Q: What are the target and the starting design, and how do they sit together?

A: The target is a domain from a bacterial protein annotated as a dinitrogenase iron-molybdenum cofactor biosynthesis domain-containing protein: MKIAITAETSQGLDSQVAQHFGHAPYFILVDIEDGAVTATRDIANPFAEAHQPGEIPEFIRQQNAEVMLSGGMGGRAIEFFTQAGIKTATGATGTVRESLEKYLGGTLVAAAPCAESVAHGHG

The starting design is a helical minibinder of 85 residues: NLPLVSDEDERRVLEELRGDSFGQRMARWFFRKLRAAGSLSPADAERVFRQVQEVLPFFERHAPEPGRLMEEIAARAYARFRRSQ

Backbone model:
């Protein structure tokens, strides 16, 4: 499984997660096998300063990522990822490592509706 | 303040990407990074060159002919940077 995470720095798993998807200066690409990290790669976001809707999702799709993990993400970005077949998750904080652990442990909220959480409608 | 790329290099690449706004944004990022590298410390300039090299394969997959031109431009820029050290 390949996961992309927005990052403020280029320090692999020790990078700080970026809170704004569209302006993240880096992505950290992480290969996961049996719940363990097997490889990481840092890549600069060529769209961090300016982008049109869909450009970052297309860039991430070209990385063969299956999941896009970020601190926050707008609804339009979520729609583009969903159309590309890429799962999204928001609410990531701290380091990339910490956020990956939460995602793999099931504690990060999916950005696309998950049936149980959305169905309750609590604020 | 070492000029590693020229405005002519950028014009040539952007002309090859006419009608391709996605490719043009990536190319503008590329030129912005290489221009900035000429004003950075040697260590920071090396970091910029690595960032550019990591992105180039994705650009080449998107637009092979402009991508190969950008690869040549990056190689010349790096050679010029190394000679200045």
């Amino acid at each position: 499984m390949k996961i992309a995470i927005t990052a403020e720095t280029s320090q692999g798993l020790d990078s700080q997660v970026a809170q704004h998807f569209g302006h993240a200066p880096y992505f950290i690409l992480v290969d996961i096998e049996d719940g363990a990290v097997t490889a990481t790669r840092d890549i600069a976001n060529p769209f961090a300063e300016a982008h049109q809707p869909g450009e970052i999702p297309e860039f991430i799709r070209q990385q063969n990522a299956e999941v896009m993990l970020s601190g926050g993400m707008g609804g339009r970005a979520i729609e583009f990822f969903t159309q590309a077949g890429i799962k999204t998750a928001t609410g990531a904080t701290g380091t990339v490592r910490e956020s990956l652990e939460k995602y793999l442990g099931g504690t990060l909220v999916a950005a696309a509706p998950c049936a149980e959480s959305v169905a309750h409608g609590h604020g | 303040n070492l000029p590693l790329v020229s405005d002519e290099d950028e014009r040539r690449v952007l002309e090859e990407l006419r009608g391709d706004s996605f490719g043009q944004r990536m190319a503008r990022w590329f030129f912005r990074k290489l221009r900035a590298a000429g004003s950075l410390s040697p260590a920071d300039a090396e970091r910029v060159f690595r960032q550019v090299q990591e992105v180039l394969p994705f650009f080449e997959r998107h637009a092979p002919e402009p991508g190969r031109l950008m690869e040549e431009i990056a190689a010349r820029a790096y050679a010029r940077f190394r000679r200045s050290q």

It has no reliably predicted position on the target. All structures and effects on binding here are a prediction model's estimates, not measurements. Each round edits the parent, the best design so far, and is judged against it.

Q: Say we put Phe22His, Arg25Phe and His62Asn into the binder. Gain, loss or no real change?

A: A predicted loss. Positions 22 and 25 are in the binder's second helix and 62 is in its third. Neither design docks convincingly, so there are no contacts to explain the result.

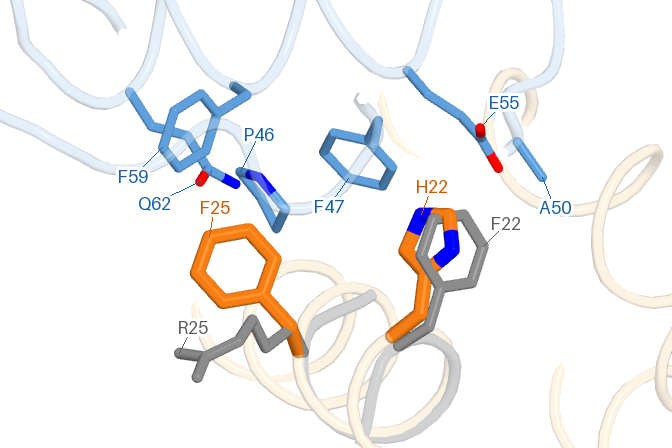
Arg25Phe and Phe22His near target Phe47, Glu55 and Phe59, with the parent laid onto the new pose, old side chains gray, new ones orange and target residues blue. Dashes in these pictures mark polar contacts in a single prediction; the text follows the consensus of the predictions, so the two can differ.

Q: Do Met26Phe, Trp29Phe and Arg61Met together weaken binding?

A: Yes, they are predicted to. The second helix gets two phenylalanines and the third loses a positive charge, but the binder still finds no definite position. No single edit can be blamed.

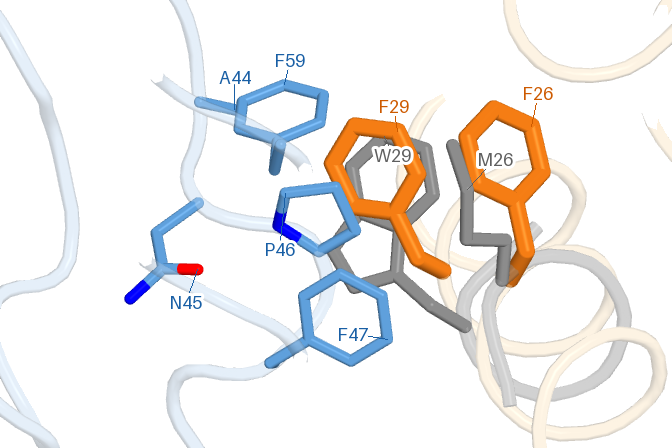
Trp29Phe and Met26Phe beside target Ala44, Pro46, Phe47 and Phe59.

Q: Tell me plainly whether Ser21Thr helps or harms.

A: It harms predicted binding. Threonine keeps the hydroxyl and adds a methyl group in the second helix. With the docking uncertain before and after, the cause is unclear.

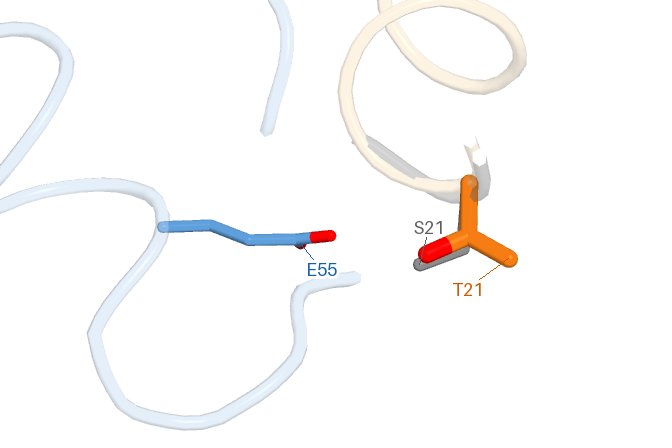
Ser21Thr with target Glu55.

Q: Would swapping the parent for a variant with Arg25Gly, Pro66Ala and Ala74Ile improve things?

A: Yes, a predicted improvement, and this becomes the parent. The binder now takes a definite position, with Gly25 just grazing Phe47 in a target loop. Ala66 and Ile74, in the fourth helix, make no lasting contact with the target.

Removing the long arginine may let the second helix come closer, while replacing proline may steady the fourth. The edits arrive together, so neither explanation is established.

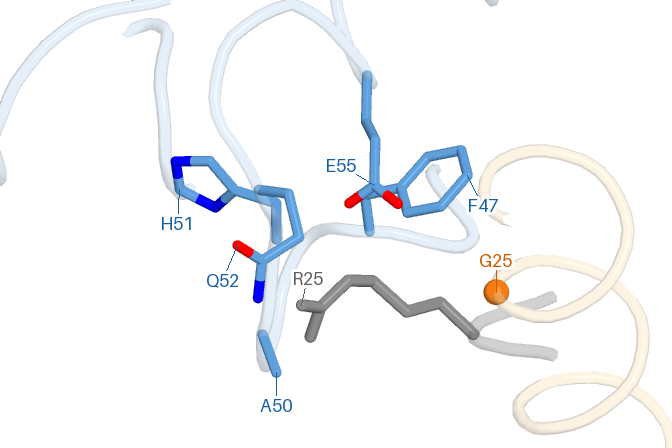
Arg25Gly near target Phe47, Ala50 and Glu55.

Q: Suppose we introduce Phe22His, Trp29Leu and Arg61Thr. Gain, loss or little change?

A: A large predicted loss. In the parent, binder Phe22 lies against the target's Phe47 and against Glu55, Glu58 and Phe59 of a target helix. Binder Trp29 covers target Ala44 and Pro46, and binder Arg61 hydrogen-bonds to target Gln62.

The variant has no dependable docking. It plausibly gives up too much nonpolar surface along with the hydrogen bond, though the edits' shares cannot be separated.

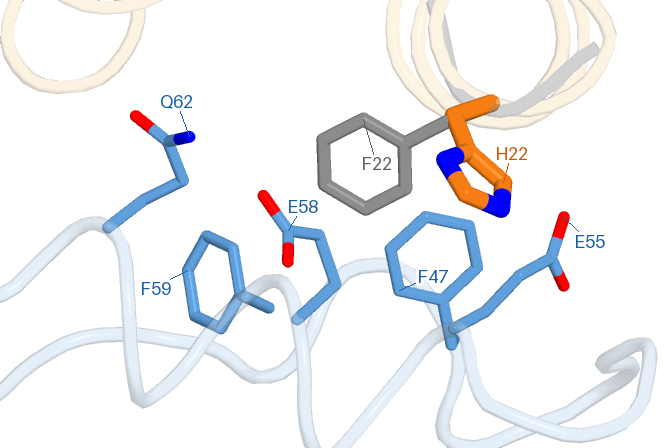
Phe22His among target Phe47, Glu55, Glu58 and Phe59, with the variant laid onto the parent's pose.

Q: Does Phe58Ser weaken binding?

A: No, it strengthens predicted binding greatly, and the edit is kept. In the binder's third helix, Phe58 rested against target Gln62, whereas Ser58 hydrogen-bonds to the neighboring Gln63. Binder Val55 also gains contact with target Ile43, and binder His62 forms a hydrogen bond to Gln62.

This end of the target helix presents polar amides. A small hydroxyl probably suits them better than a bulky ring, and may leave room for the third helix to settle.

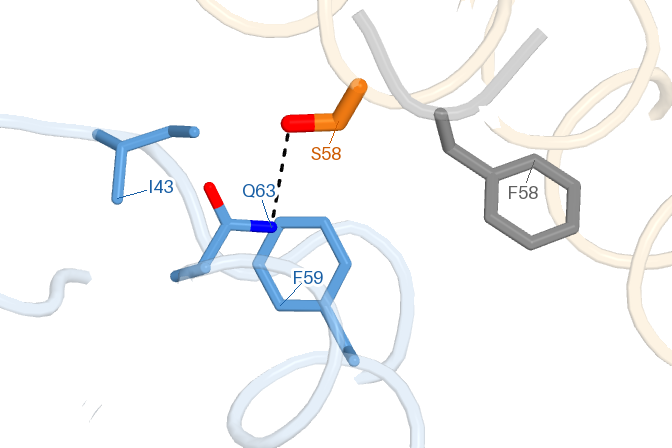
Phe58Ser near target Ile43, Phe59 and Gln63, with the parent laid onto the new pose.

Q: Does Glu54Lys help or harm?

A: It harms predicted binding badly. Binder Glu54, in the third helix, made a backbone hydrogen bond to Arg41 on a target strand. The variant docks differently, with Lys54 against target Pro46. A positive charge near Arg41 may be unwelcome, but because the whole binder moves, a local explanation is tentative.

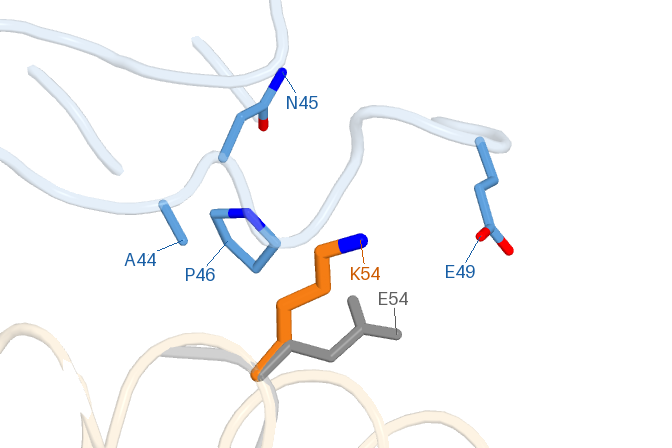
Glu54Lys near target Ala44, Pro46 and Glu49, with the parent laid onto the new pose.

Q: Would the His62Tyr variant be an improvement on the parent?

A: No, a predicted setback. Binder His62 hydrogen-bonds to target Gln62, while tyrosine only leans against it. Binder Phe22 also loses its contact with Gln62, and binder Arg32 loses its salt bridge to target Glu49. The longer side chain seems to put its polar group in the wrong place and may nudge the rest of the interface.

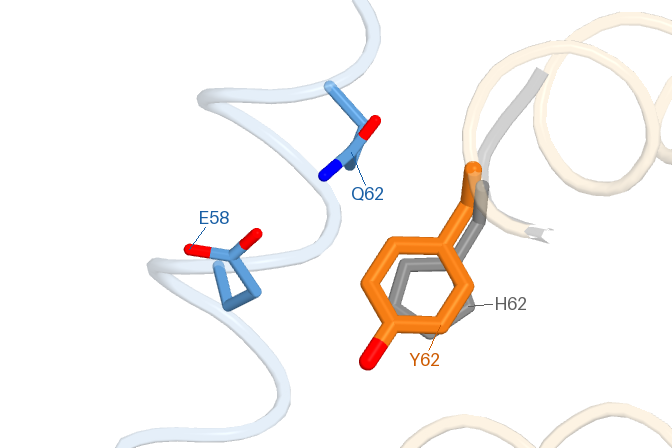
His62Tyr beside target Glu58 and Gln62.

Q: Say we make Met26Phe on its own. Gain, loss or no real change?

A: No real change is predicted, so the parent stays. Binder Met26 nestles against target Phe47 and Phe59. Phe26 meets Pro46 instead, and binder Trp29 loses touch with target Ala44. It looks like an even trade of nonpolar contacts.

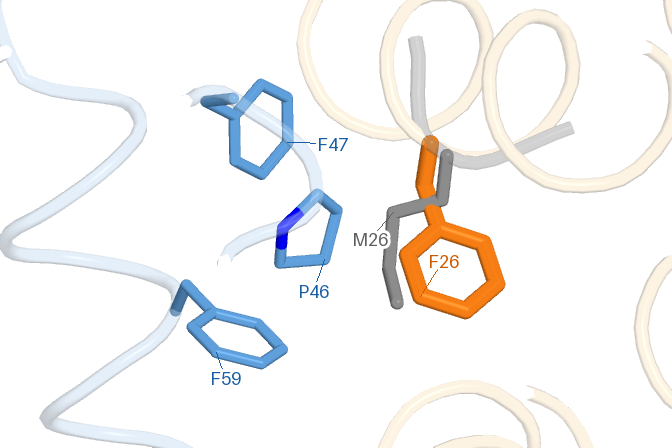
Met26Phe with target Pro46, Phe47 and Phe59.

Q: Does Phe22Leu weaken binding?

A: Yes, sharply, by the prediction. Binder Phe22 spans target Phe47, Glu55, Glu58, Phe59 and Gln62, bridging the loop and the helix. With leucine, the binder no longer has a well-defined position. Being hydrophobic is apparently not enough here: the site seems to need a broad, flat ring that can meet the target's phenylalanines and the carbon stems of its polar side chains.

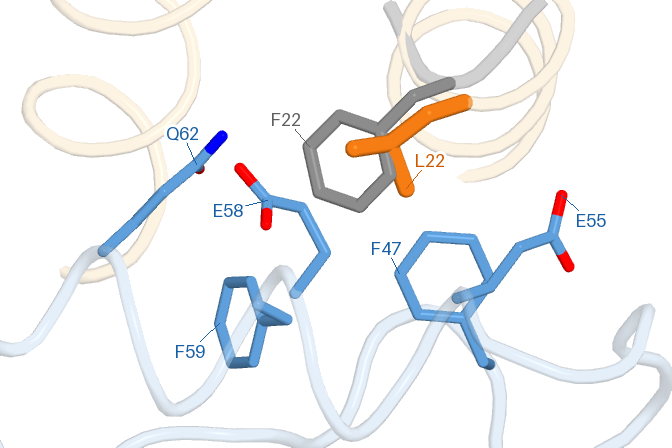
Phe22Leu among target Phe47, Glu55, Glu58, Phe59 and Gln62.

Q: Plainly, does Met26Leu help or harm?

A: Neither, really, as modelled, and methionine stays. Binder Leu26 keeps the contacts with target Phe47 and Phe59 and adds Pro46. Since methionine, phenylalanine and leucine fare alike, this position appears to accept nonpolar side chains of various shapes.

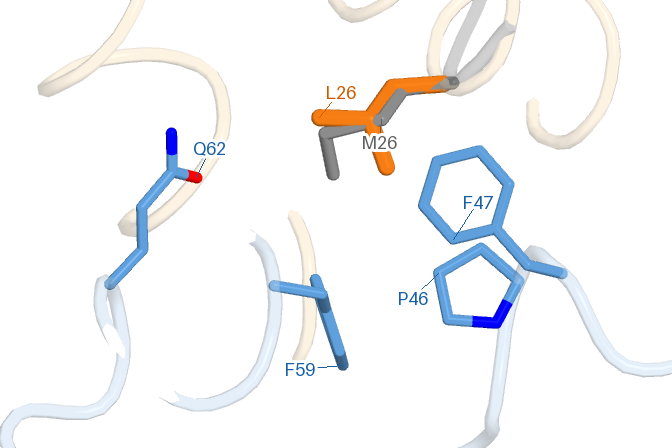
Met26Leu near target Pro46, Phe47 and Phe59.

Q: Would trading the parent for the Phe22Gln variant improve it?

A: No, a large predicted setback. Binder Gln22 still touches target Phe47, Glu55 and Glu58, and it hydrogen-bonds to the backbone of Glu55. However, it misses Phe59 and Gln62, which the ring reached. The new hydrogen bond apparently cannot repay the lost aromatic packing, in keeping with the leucine result.

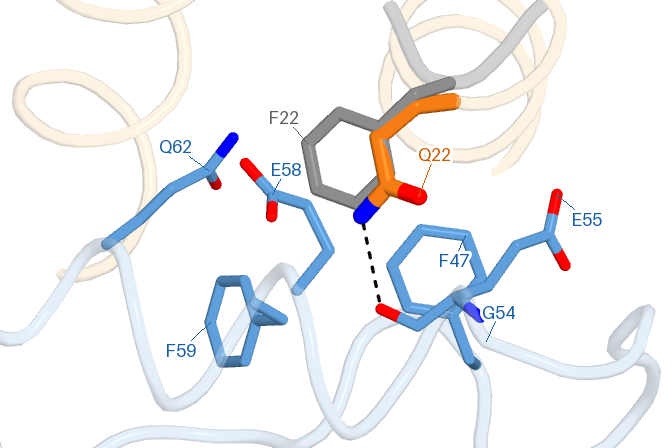
Phe22Gln among target Phe47, Glu55, Glu58, Phe59 and Gln62.

Q: Say we engineer in Gln51Thr and Glu54Ser. Gain, loss or no real change?

A: A predicted gain, and both pass into the new parent. In the third helix, binder Gln51 hydrogen-bonded to Tyr26 on a target strand, while Thr51 only brushes Tyr26 and Ala44. Binder Ser54 keeps the backbone hydrogen bond to target Arg41, lies against Ile43 and adds a hydrogen bond to the backbone of Ala44.

Elsewhere, binder Met26 gains contact with target Pro46, binder Val55 shifts from Ile43 to Pro46, and binder Lys33 forms a salt bridge with target Glu49. The contacts suggest a closer fit around serine, but this round cannot apportion credit.

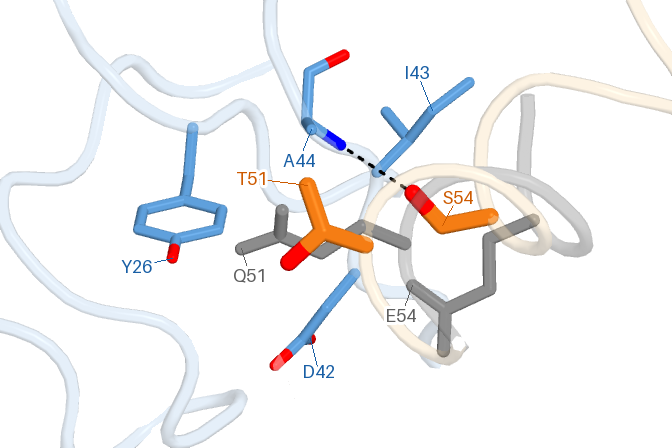
Glu54Ser and Gln51Thr beside target Tyr26, Ile43 and Ala44.

Q: Does Thr51Gln weaken binding?

A: No, it strengthens predicted binding and is carried forward. Where threonine hardly reached, binder Gln51 again hydrogen-bonds to target Tyr26 and sits against both Tyr26 and Ala44. Its longer side chain probably spans the gap better.

This also separates the previous pair. With glutamine restored, Glu54Ser is the only difference from the parent before that round, so serine accounts for the advance.

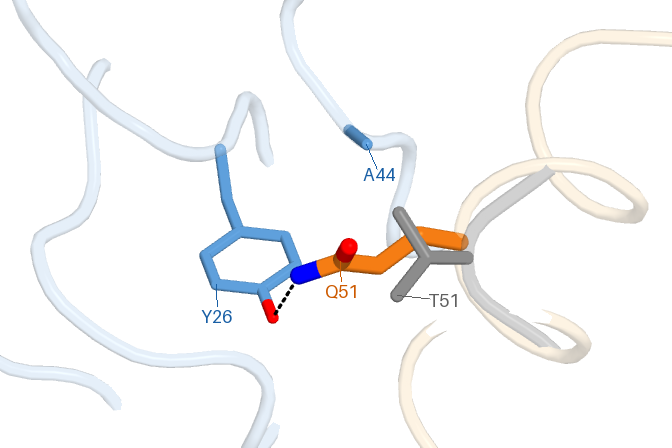
Thr51Gln with target Tyr26 and Ala44.

Q: Tell me whether Gly25Pro, Trp29Arg and Arg32Asn together help or harm.

A: They do great harm to predicted binding. In the parent, binder Gly25 skims target Phe47, Trp29 covers Ala44 and Pro46, and Arg32 pairs with Glu49. The variant has no settled position on the target. Proline may distort the second helix, arginine puts a charge on a nonpolar patch, and asparagine cannot form the salt bridge. Any or all could be responsible.

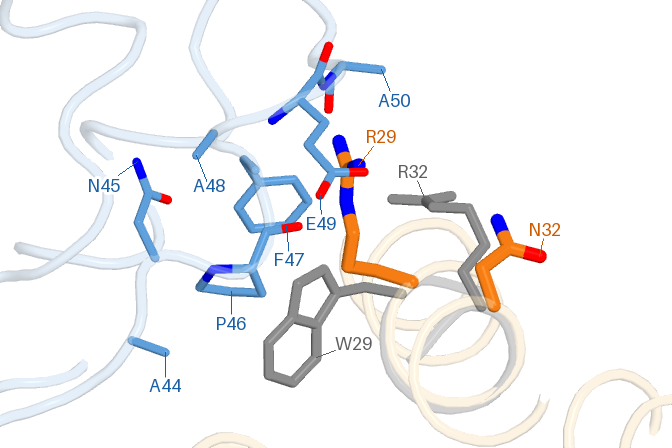
Trp29Arg and Arg32Asn near target Ala44, Pro46 and Glu49, with the variant laid onto the parent's pose.

Q: Would swapping the parent for the Ser54Ala variant be an improvement?

A: No, a large predicted setback. Binder Ser54 rests on target Ile43 and hydrogen-bonds to the backbone of Ala44, whereas Ala54 makes only glancing contact with Arg41, Asp42 and Ile43. Binder Met26 and Val55 lose target Pro46, with Val55 returning to Ile43, and binder Arg61 loses a hydrogen bond to target Gln63.

Alanine is serine without its hydroxyl, so small size alone is not enough. That hydroxyl probably holds the third helix in register with the target strand.

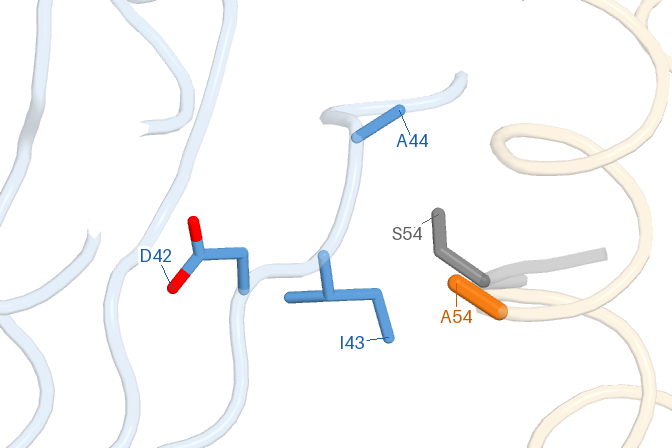
Ser54Ala beside target Asp42, Ile43 and Ala44.

Q: Which design comes out best overall?

A: The one carrying Arg25Gly, Glu54Ser, Phe58Ser, Pro66Ala and Ala74Ile. It is predicted to bind far better than the start, with a confidently modelled interface formed by its second and third helices.

Its sequence is: NLPLVSDEDERRVLEELRGDSFGQGMARWFFRKLRAAGSLSPADAERVFRQVQSVLPSFERHAPEAGRLMEEIIARAYARFRRSQ

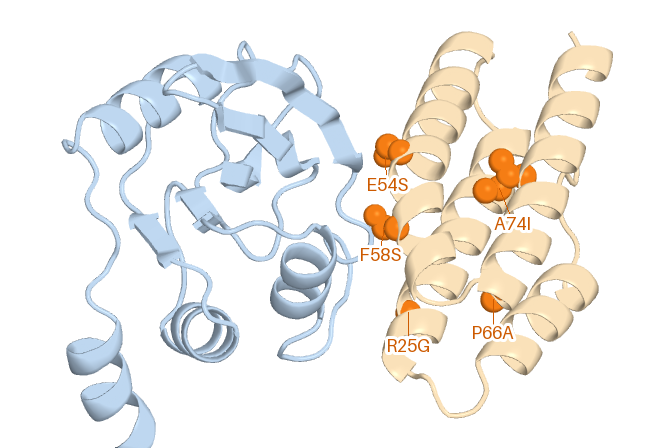
The final complex, with the target pale blue, the binder pale orange and side chains that differ from the start as orange spheres.

Q: What does this target want from a binder?

A: The predictions favor a nonpolar core over the target's Ala44, Pro46, Phe47 and Phe59. Binder Phe22 is its anchor, and neither leucine nor glutamine can stand in. Position 26 accepts methionine, leucine or phenylalanine. Trp29 and Val55 complete the patch and Gly25 may make room, though none of these is tested alone.

Around that core, the predictions favor well-placed polar groups on the binder: Gln51 for target Tyr26, Ser54 for the backbone of Ala44, Ser58 for Gln63 and His62 for Gln62. Binder Arg32 and Lys33 pair with target Glu49. Binder Arg61 also bonds to Gln63, though it lies near the like charge of target Arg41.

The predictions argue against bulky rings at binder positions 58 and 62, threonine at 51, lysine or alanine at 54, and above all giving up the phenylalanine at 22.